# Variants of a minibinder against a Fibrobacter nucleotidyltransferase domain protein

The target is a polymerase beta nucleotidyltransferase domain-containing protein from an unclassified Fibrobacter.

Target sequence: MINIPEKLQQQIVQFAKKCELSRVVLFGSRARGTNRDRSDVDLAVFGKNVSDFQYMLEDEADSLLSFDVIDMGTVVSQKLKQNIEREGECLYAEV

Starting binder: NLLARIIDSKLSKLPPGGEGVSTDYKYDMLGMIVTLARSTKDYKGAVSRLKTLLKNSSEKEVQLRRIIRKKIALYEYKAKQQQ

This is the structural model for those sequences.
């Protein structure tokens, strides 16, 4: 389930392409469909330019929601990896 | 700048701690401050306005205050980039 505004999803995809990310996965309450209106947007991201992506989100996204960006190229707990695999919704994958 | 005058008038009228003012109203003010910062590139002005909004928000408004602080940090950084 992808419980984020469609315009924001489009911006996330555009930013991911600009930062040459390989994949962006929505997880957490918005992927489960249990979020509140102002819940964080939890994103698991794959690629080298993750810091640029996070900066672009915070600077340019047309949203007042808070983003929680997890760089999957760093050390991530096995439980978090399993949660993302189980409930994650892919927003972007490079072709 | 008309938007700047509207925002500053609204900020000057906020009661201490934002008492009696809805969280939704403060989110709307946050949105207006961000819009003004993006259109004018006046990041020092944005920081000042955000600090006022933060001072006049409730400690119970945890998520709103977190977002305001993030915007302050962003705009402080952008202001340094202009110098």
């Amino acid at each position: 389930m992808i419980n984020i505004p469609e315009k924001l999803q489009q911006q996330i995809v555009q930013f991911a392409k600009k930062c040459e990310l390989s994949r962006v996965v929505l997880f957490g309450s918005r992927a489960r469909g249990t979020n509140r209106d102002r819940s964080d947007v939890d994103l698991a991201v794959f690629g080298k330019n993750v810091s640029d992506f996070q900066y672009m989100l915070e600077d340019e996204a047309d949203s007042l929601l808070s983003f929680d960006v997890i760089d999957m190229g760093t050390v991530v707990s096995q439980k978090l990896k399993q949660n993302i695999e189980r409930e994650g919704e892919c927003l972007y994958a490079e072709v | 700048n008309l938007l700047a005058r509207i925002i500053d008038s609204k900020l000057s009228k906020l009661p201490p701690g934002g008492e009696g003012v809805s969280t939704d109203y403060k989110y709307d003010m946050l949105g207006m401050i961000v819009t003004l910062a993006r259109s004018t590139k006046d990041y020092k002005g944005a920081v000042s306005r955000l600090k006022t909004l933060l001072k006049n928000s409730s400690e119970k408004e945890v998520q709103l205050r977190r977002i305001i602080r993030k915007k302050i940090a962003l705009y402080e950084y952008k202001a340094k980039q202009q110098q």

All structures and binding changes here are computed predictions, and none has been confirmed by measurement.

## 1. R66N+I67M+K70V

On binder helix 4, R66 forms a salt bridge with target D40, I67 grazes target L64 and S66, and K70 hydrogen-bonds to target S66. Should the binder carry R66N+I67M+K70V, its affinity is predicted to fall steeply. No reliable bound structure emerges. Removing two positive charges beside an acidic surface is a plausible cause, but the three edits cannot be judged separately.

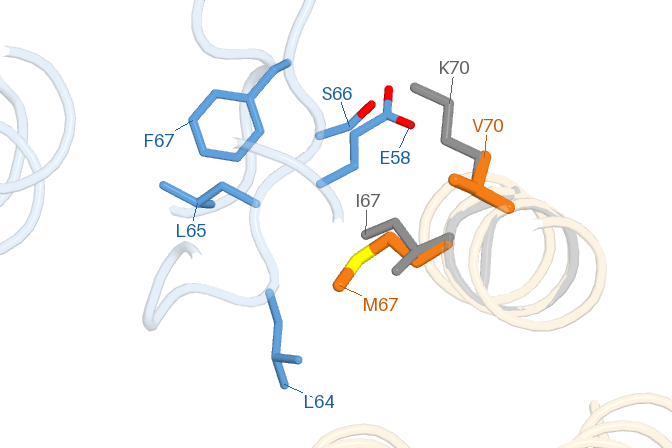
K70V and I67M laid onto the earlier design's pose near target E58, L64, L65, S66 and F67, with old side chains gray, new ones orange and target residues blue. Throughout, dashed lines are the polar contacts of just the one model drawn; a bond that most other predictions lack is treated as absent in the text.

## 2. K78H

Farther along helix 4, binder K78 hydrogen-bonds to target Y55 and lies against target D59, forming a salt bridge. With K78H, the binder is predicted to hold the target far less firmly. Its placement becomes uncertain. Histidine is shorter and mostly neutral, so it probably cannot replace lysine's reach or charge.

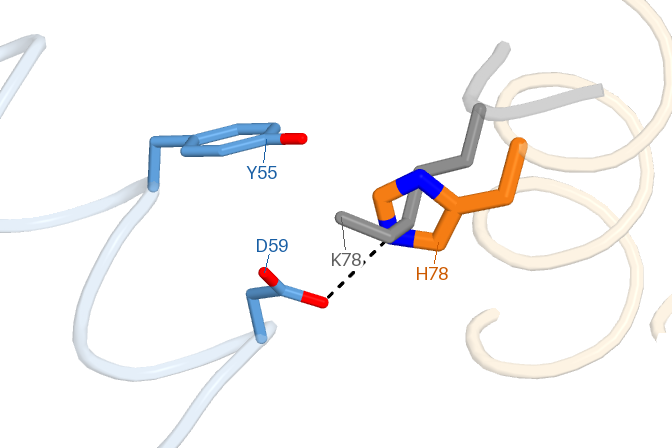
K78H beside target Y55 and D59.

## 3. R38Y

The binder's R38, on helix 2, hydrogen-bonds to the backbone of target D59 and A61 and rests against target E60. Given R38Y, the binder is expected to bind much less readily. The complex cannot be modelled with confidence. Arginine can donate hydrogen bonds to several carbonyls at once, which a single tyrosine hydroxyl is unlikely to reproduce.

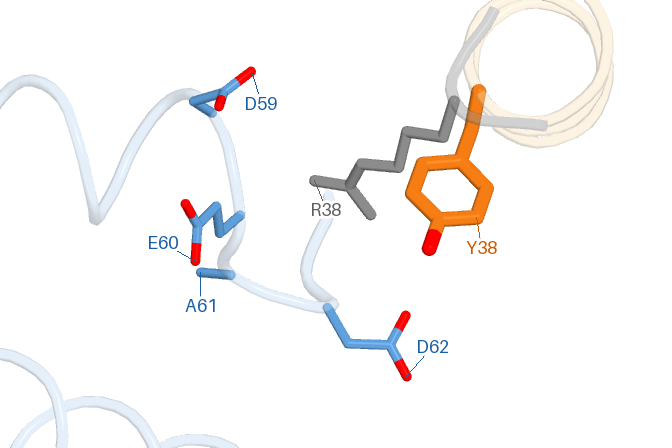
Binder R38Y beside target D59, E60, A61 and D62.

## 4. Q63L

Binder Q63, on helix 4, leans on target R38 and hydrogen-bonds both to that residue's backbone and to target D40. Predicted binding after Q63L is far weaker. There is no dependable pose to inspect, but leucine offers similar bulk without the amide, suggesting that the hydrogen bonds matter.

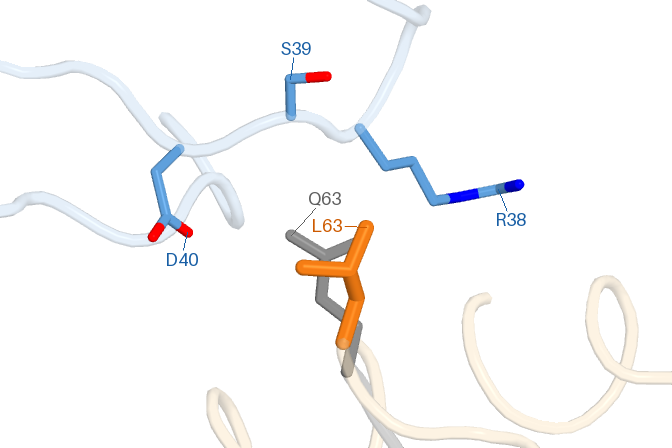
Q63L beside target R38, S39 and D40.

## 5. K71H

Binder K71 reaches from helix 4 to hydrogen-bond with the backbone of target E58. Should the binder carry K71H, its affinity is expected to fall. H71 makes no lasting contact with the target, probably because the shorter, stiffer side chain cannot span the gap.

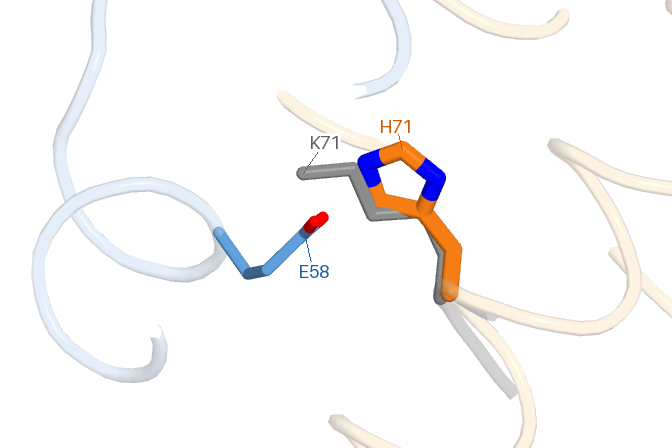
K71H beside target E58.

## 6. Y27F

On binder helix 2, Y27 lies against target R38. With Y27F, the modelled binder holds the target much less firmly. No convincing arrangement of the two chains is found, although only a hydroxyl is gone. A polar group on the ring may help here, but the starting contacts do not explain so large a loss.

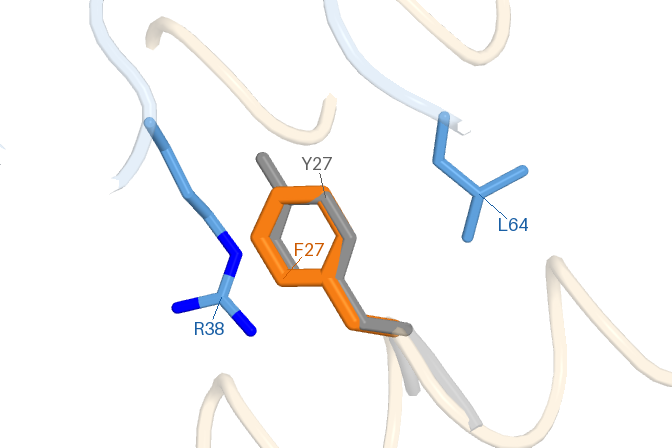
Y27F beside target R38 and L64.

## 7. Y27E

This variant replaces the same binder tyrosine, next to target R38, with an acid. Given Y27E, the binder is predicted to bind far less readily. Its position on the target is unresolved. Glutamate could in principle pair with arginine, but charge apparently cannot substitute for the ring's broad packing surface.

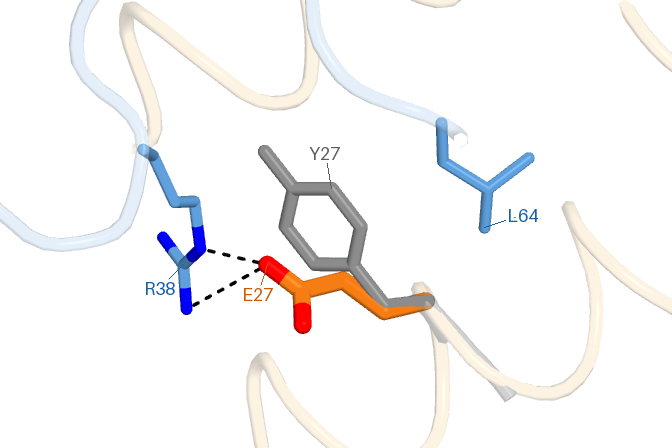
Y27E beside target R38 and L64.

## 8. L30W

Binder L30, on helix 2, makes a hydrophobic contact with L64 in a target loop. Computed binding after L30W is much weaker. The model gives no trustworthy complex. Tryptophan is still hydrophobic, so the likely problem is fitting its large, rigid ring into a space suited to leucine.

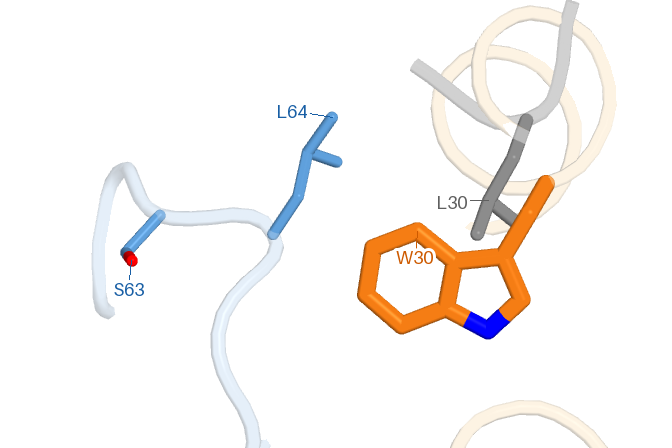
L30W beside target S63 and L64.

## 9. S9K

Binder S9 sits on helix 1 and has no consistent contact with the target. Should the binder carry S9K, its predicted affinity holds about steady. Lysine finds no partner on the target either, which probably explains the indifference. The edit is not kept, and the starting design remains the current lead.

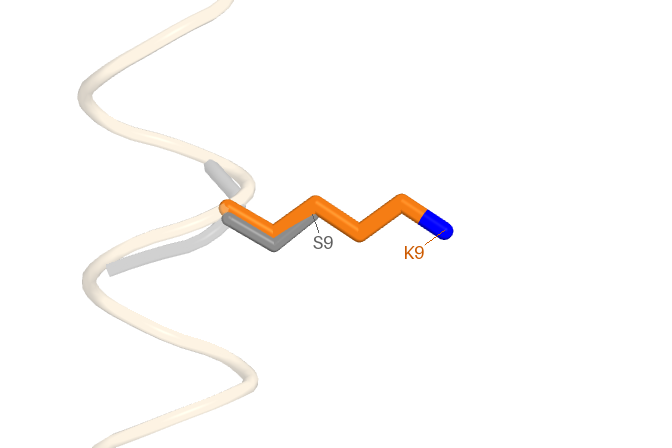
S9K, with no target residue near enough to draw.

## 10. L30E

Here a carboxylate replaces binder L30, the helix 2 partner of target L64. With L30E, the binder is expected to hold the target far less firmly. It has no well-defined bound position. A charge against leucine is probably costly, and together with L30W this suggests a need for both nonpolar character and moderate size.

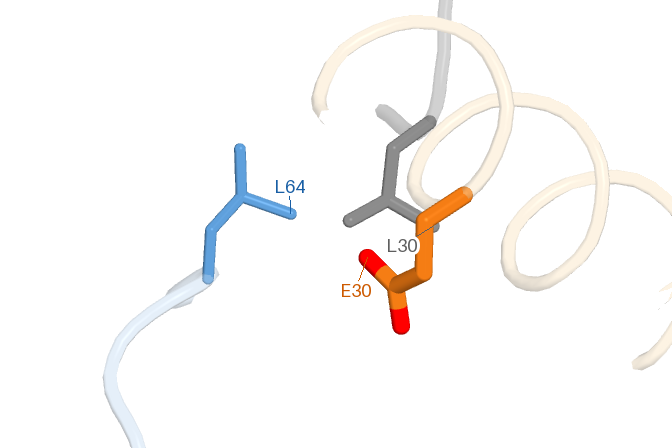
L30E beside target L64.

## 11. M29I

Binder M29 lies on helix 2 between interface residues, without itself making sustained contact. Given M29I, the binder is predicted to bind more readily, and this variant becomes the current lead.

I29 does not engage the target either. Elsewhere, binder Y27 gains packing against target L64, while binder Q63 loses its packing and backbone hydrogen bond with target R38. Isoleucine may alter how helix 2 sits within the binder, but this mixed exchange of contacts does not clearly explain the gain.

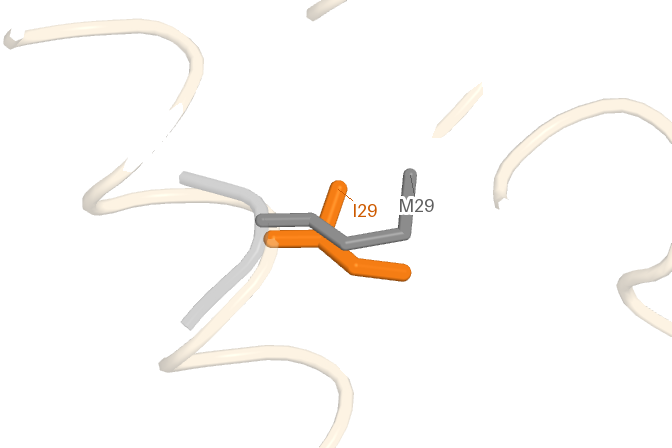
M29I, with no target residue near enough to draw.

## 12. K78P

In the current lead, K78 on helix 4 still lies against target D59 and forms a salt bridge with it. Predicted binding after K78P is far weaker. The chains can no longer be placed together reliably. Like histidine, proline gives up the long, charged side chain, and it may also distort the helix because it lacks a backbone NH.

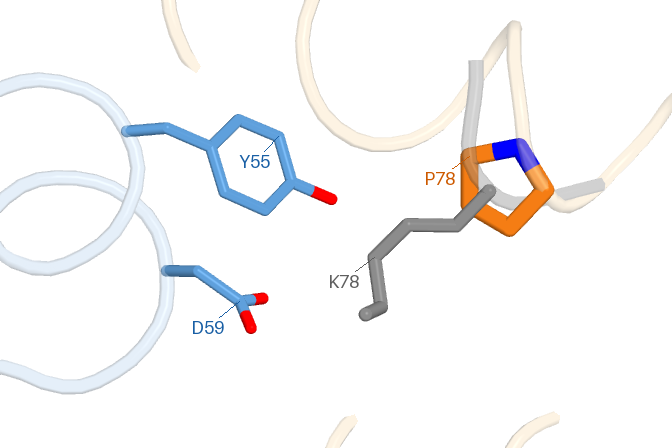
K78P beside target Y55 and D59.

## 13. Y27W+E61Y+R66K

Binder Y27 now touches target R38 and L64, E61 sits in a binder loop without a regular target partner, and binder R66 pairs with target D40. Should the binder carry Y27W+E61Y+R66K, its affinity is predicted to rise. All three edits join M29I in the current lead.

W27 keeps both packing partners, K66 keeps the salt bridge, and Y61 makes no persistent contact. Binder V34 gains packing against target L64, and binder Q63 picks up hydrogen bonds to target D40 and the backbone of target R38. Binder K70 loses a hydrogen bond that it had been making to the backbone of target F67. Retaining a ring with a polar group at 27 and a positive charge at 66 probably preserves the local chemistry, but this variant alone cannot assign credit to any one edit.

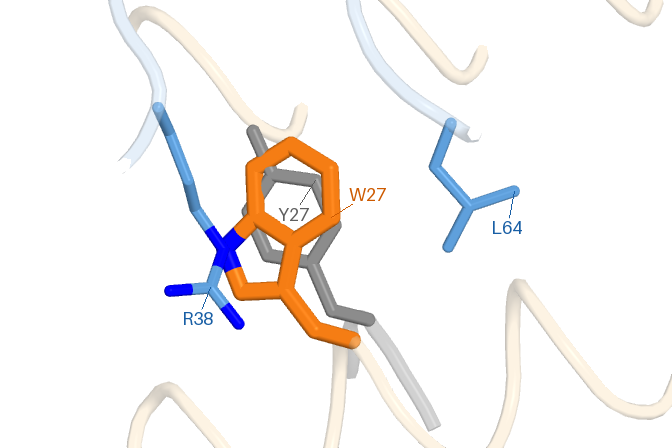
Y27W beside target R38 and L64.

## 14. S12Q

Binder S12, on helix 1, has no stable contact with the target. With S12Q, the modelled binder holds the target about as firmly, and the current lead is unchanged. Q12 also stays out of the interface, so this position, like 9, seems to have little influence.

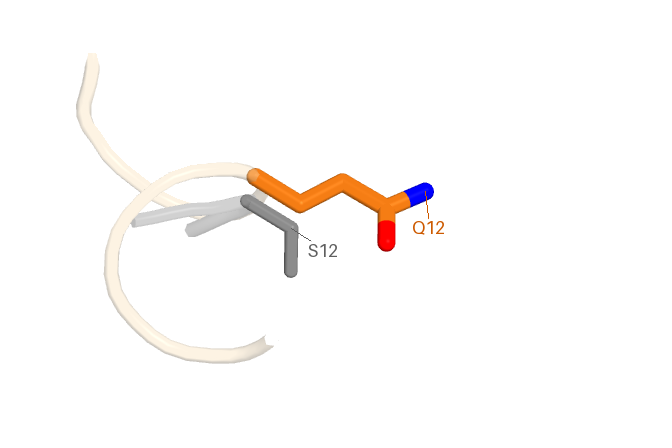
S12Q, with no target residue near enough to draw.

## 15. W27Y

This edit returns binder W27, which lies against target R38 and L64, to tyrosine. Given W27Y, the binder is expected to bind more readily, and the variant takes over as the current lead.

Y27 touches the same two residues. Binder K70 recovers its hydrogen bond to the backbone of target F67, and binder K78 its bond to target Y55, while binder V34 loses contact with target L64. The smaller ring may let helix 4 seat better. The comparison also implies that the gain in variant 13 comes from E61Y, R66K or both, with tryptophan merely tolerated.

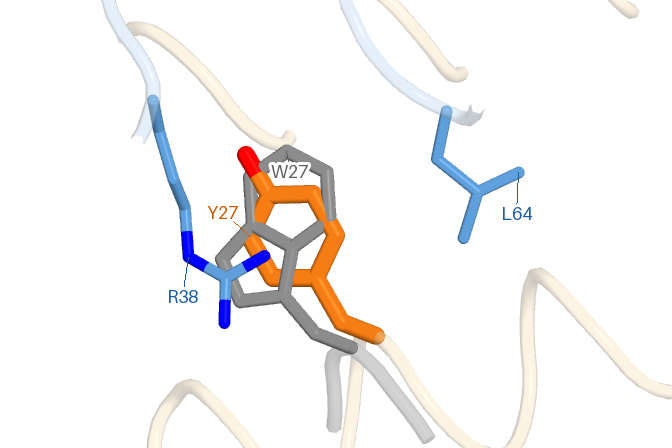
W27Y beside target R38 and L64.

## 16. I67V

Binder I67, on helix 4, only brushes target L64, L65 and S66. Computed binding after I67V is stronger, and the edit is kept. V67 still lightly touches target L64 and S66, but no longer L65. Trimming one carbon may ease the fit of neighbouring polar side chains, though such faint contacts do not establish a cause.

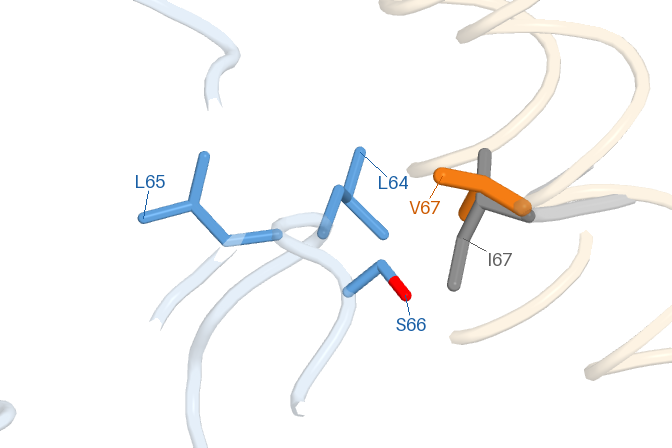
I67V beside target L64, L65 and S66.

## The final design and what the target wants

The best design overall is variant 16, which carries M29I+E61Y+R66K+I67V and is predicted to bind far better than the start.

Final binder: NLLARIIDSKLSKLPPGGEGVSTDYKYDILGMIVTLARSTKDYKGAVSRLKTLLKNSSEKYVQLRKVIRKKIALYEYKAKQQQ

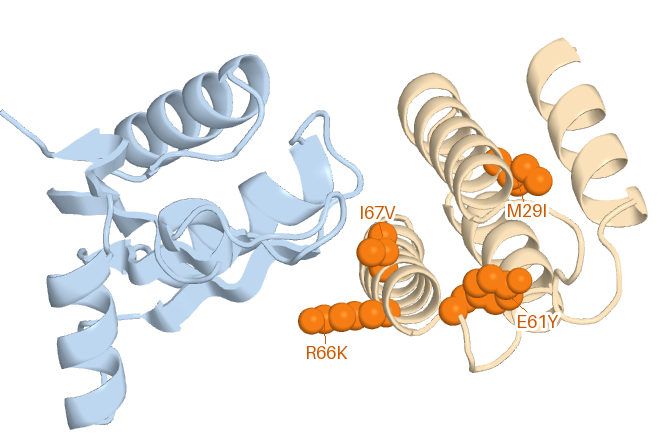
The whole final complex, with the target pale blue, the binder pale orange and the side chains that differ from the start as orange spheres.

The predictions favor long, positively charged side chains facing the target's acids and exposed backbone. On binder helix 4, K66 forms salt bridges with target D40 and D68. Binder K70 pairs with target E58 and hydrogen-bonds to target S66 and the F67 backbone, while binder K71 reaches the E58 backbone. Binder K78 engages target Y55 and D59, a patch also covered by binder L74 and Y77. Position 63 favors an amide that can hydrogen-bond to target D40 and the backbone of target R38, and position 67 favors valine over isoleucine.

On helix 2, the models favor arginine at binder position 38 for the backbone of target D59 and A61, and leucine at 30 for target L64. Tyrosine is the best residue tried at 27, where it meets target L64 and R38, and binder D24 supplies a salt bridge to that arginine. Isoleucine at 29 appears to help indirectly.

The predictions argue against histidine at binder positions 71 or 78, proline at 78, tyrosine at 38, leucine at 63, phenylalanine or glutamate at 27, and a bulky or acidic residue at 30.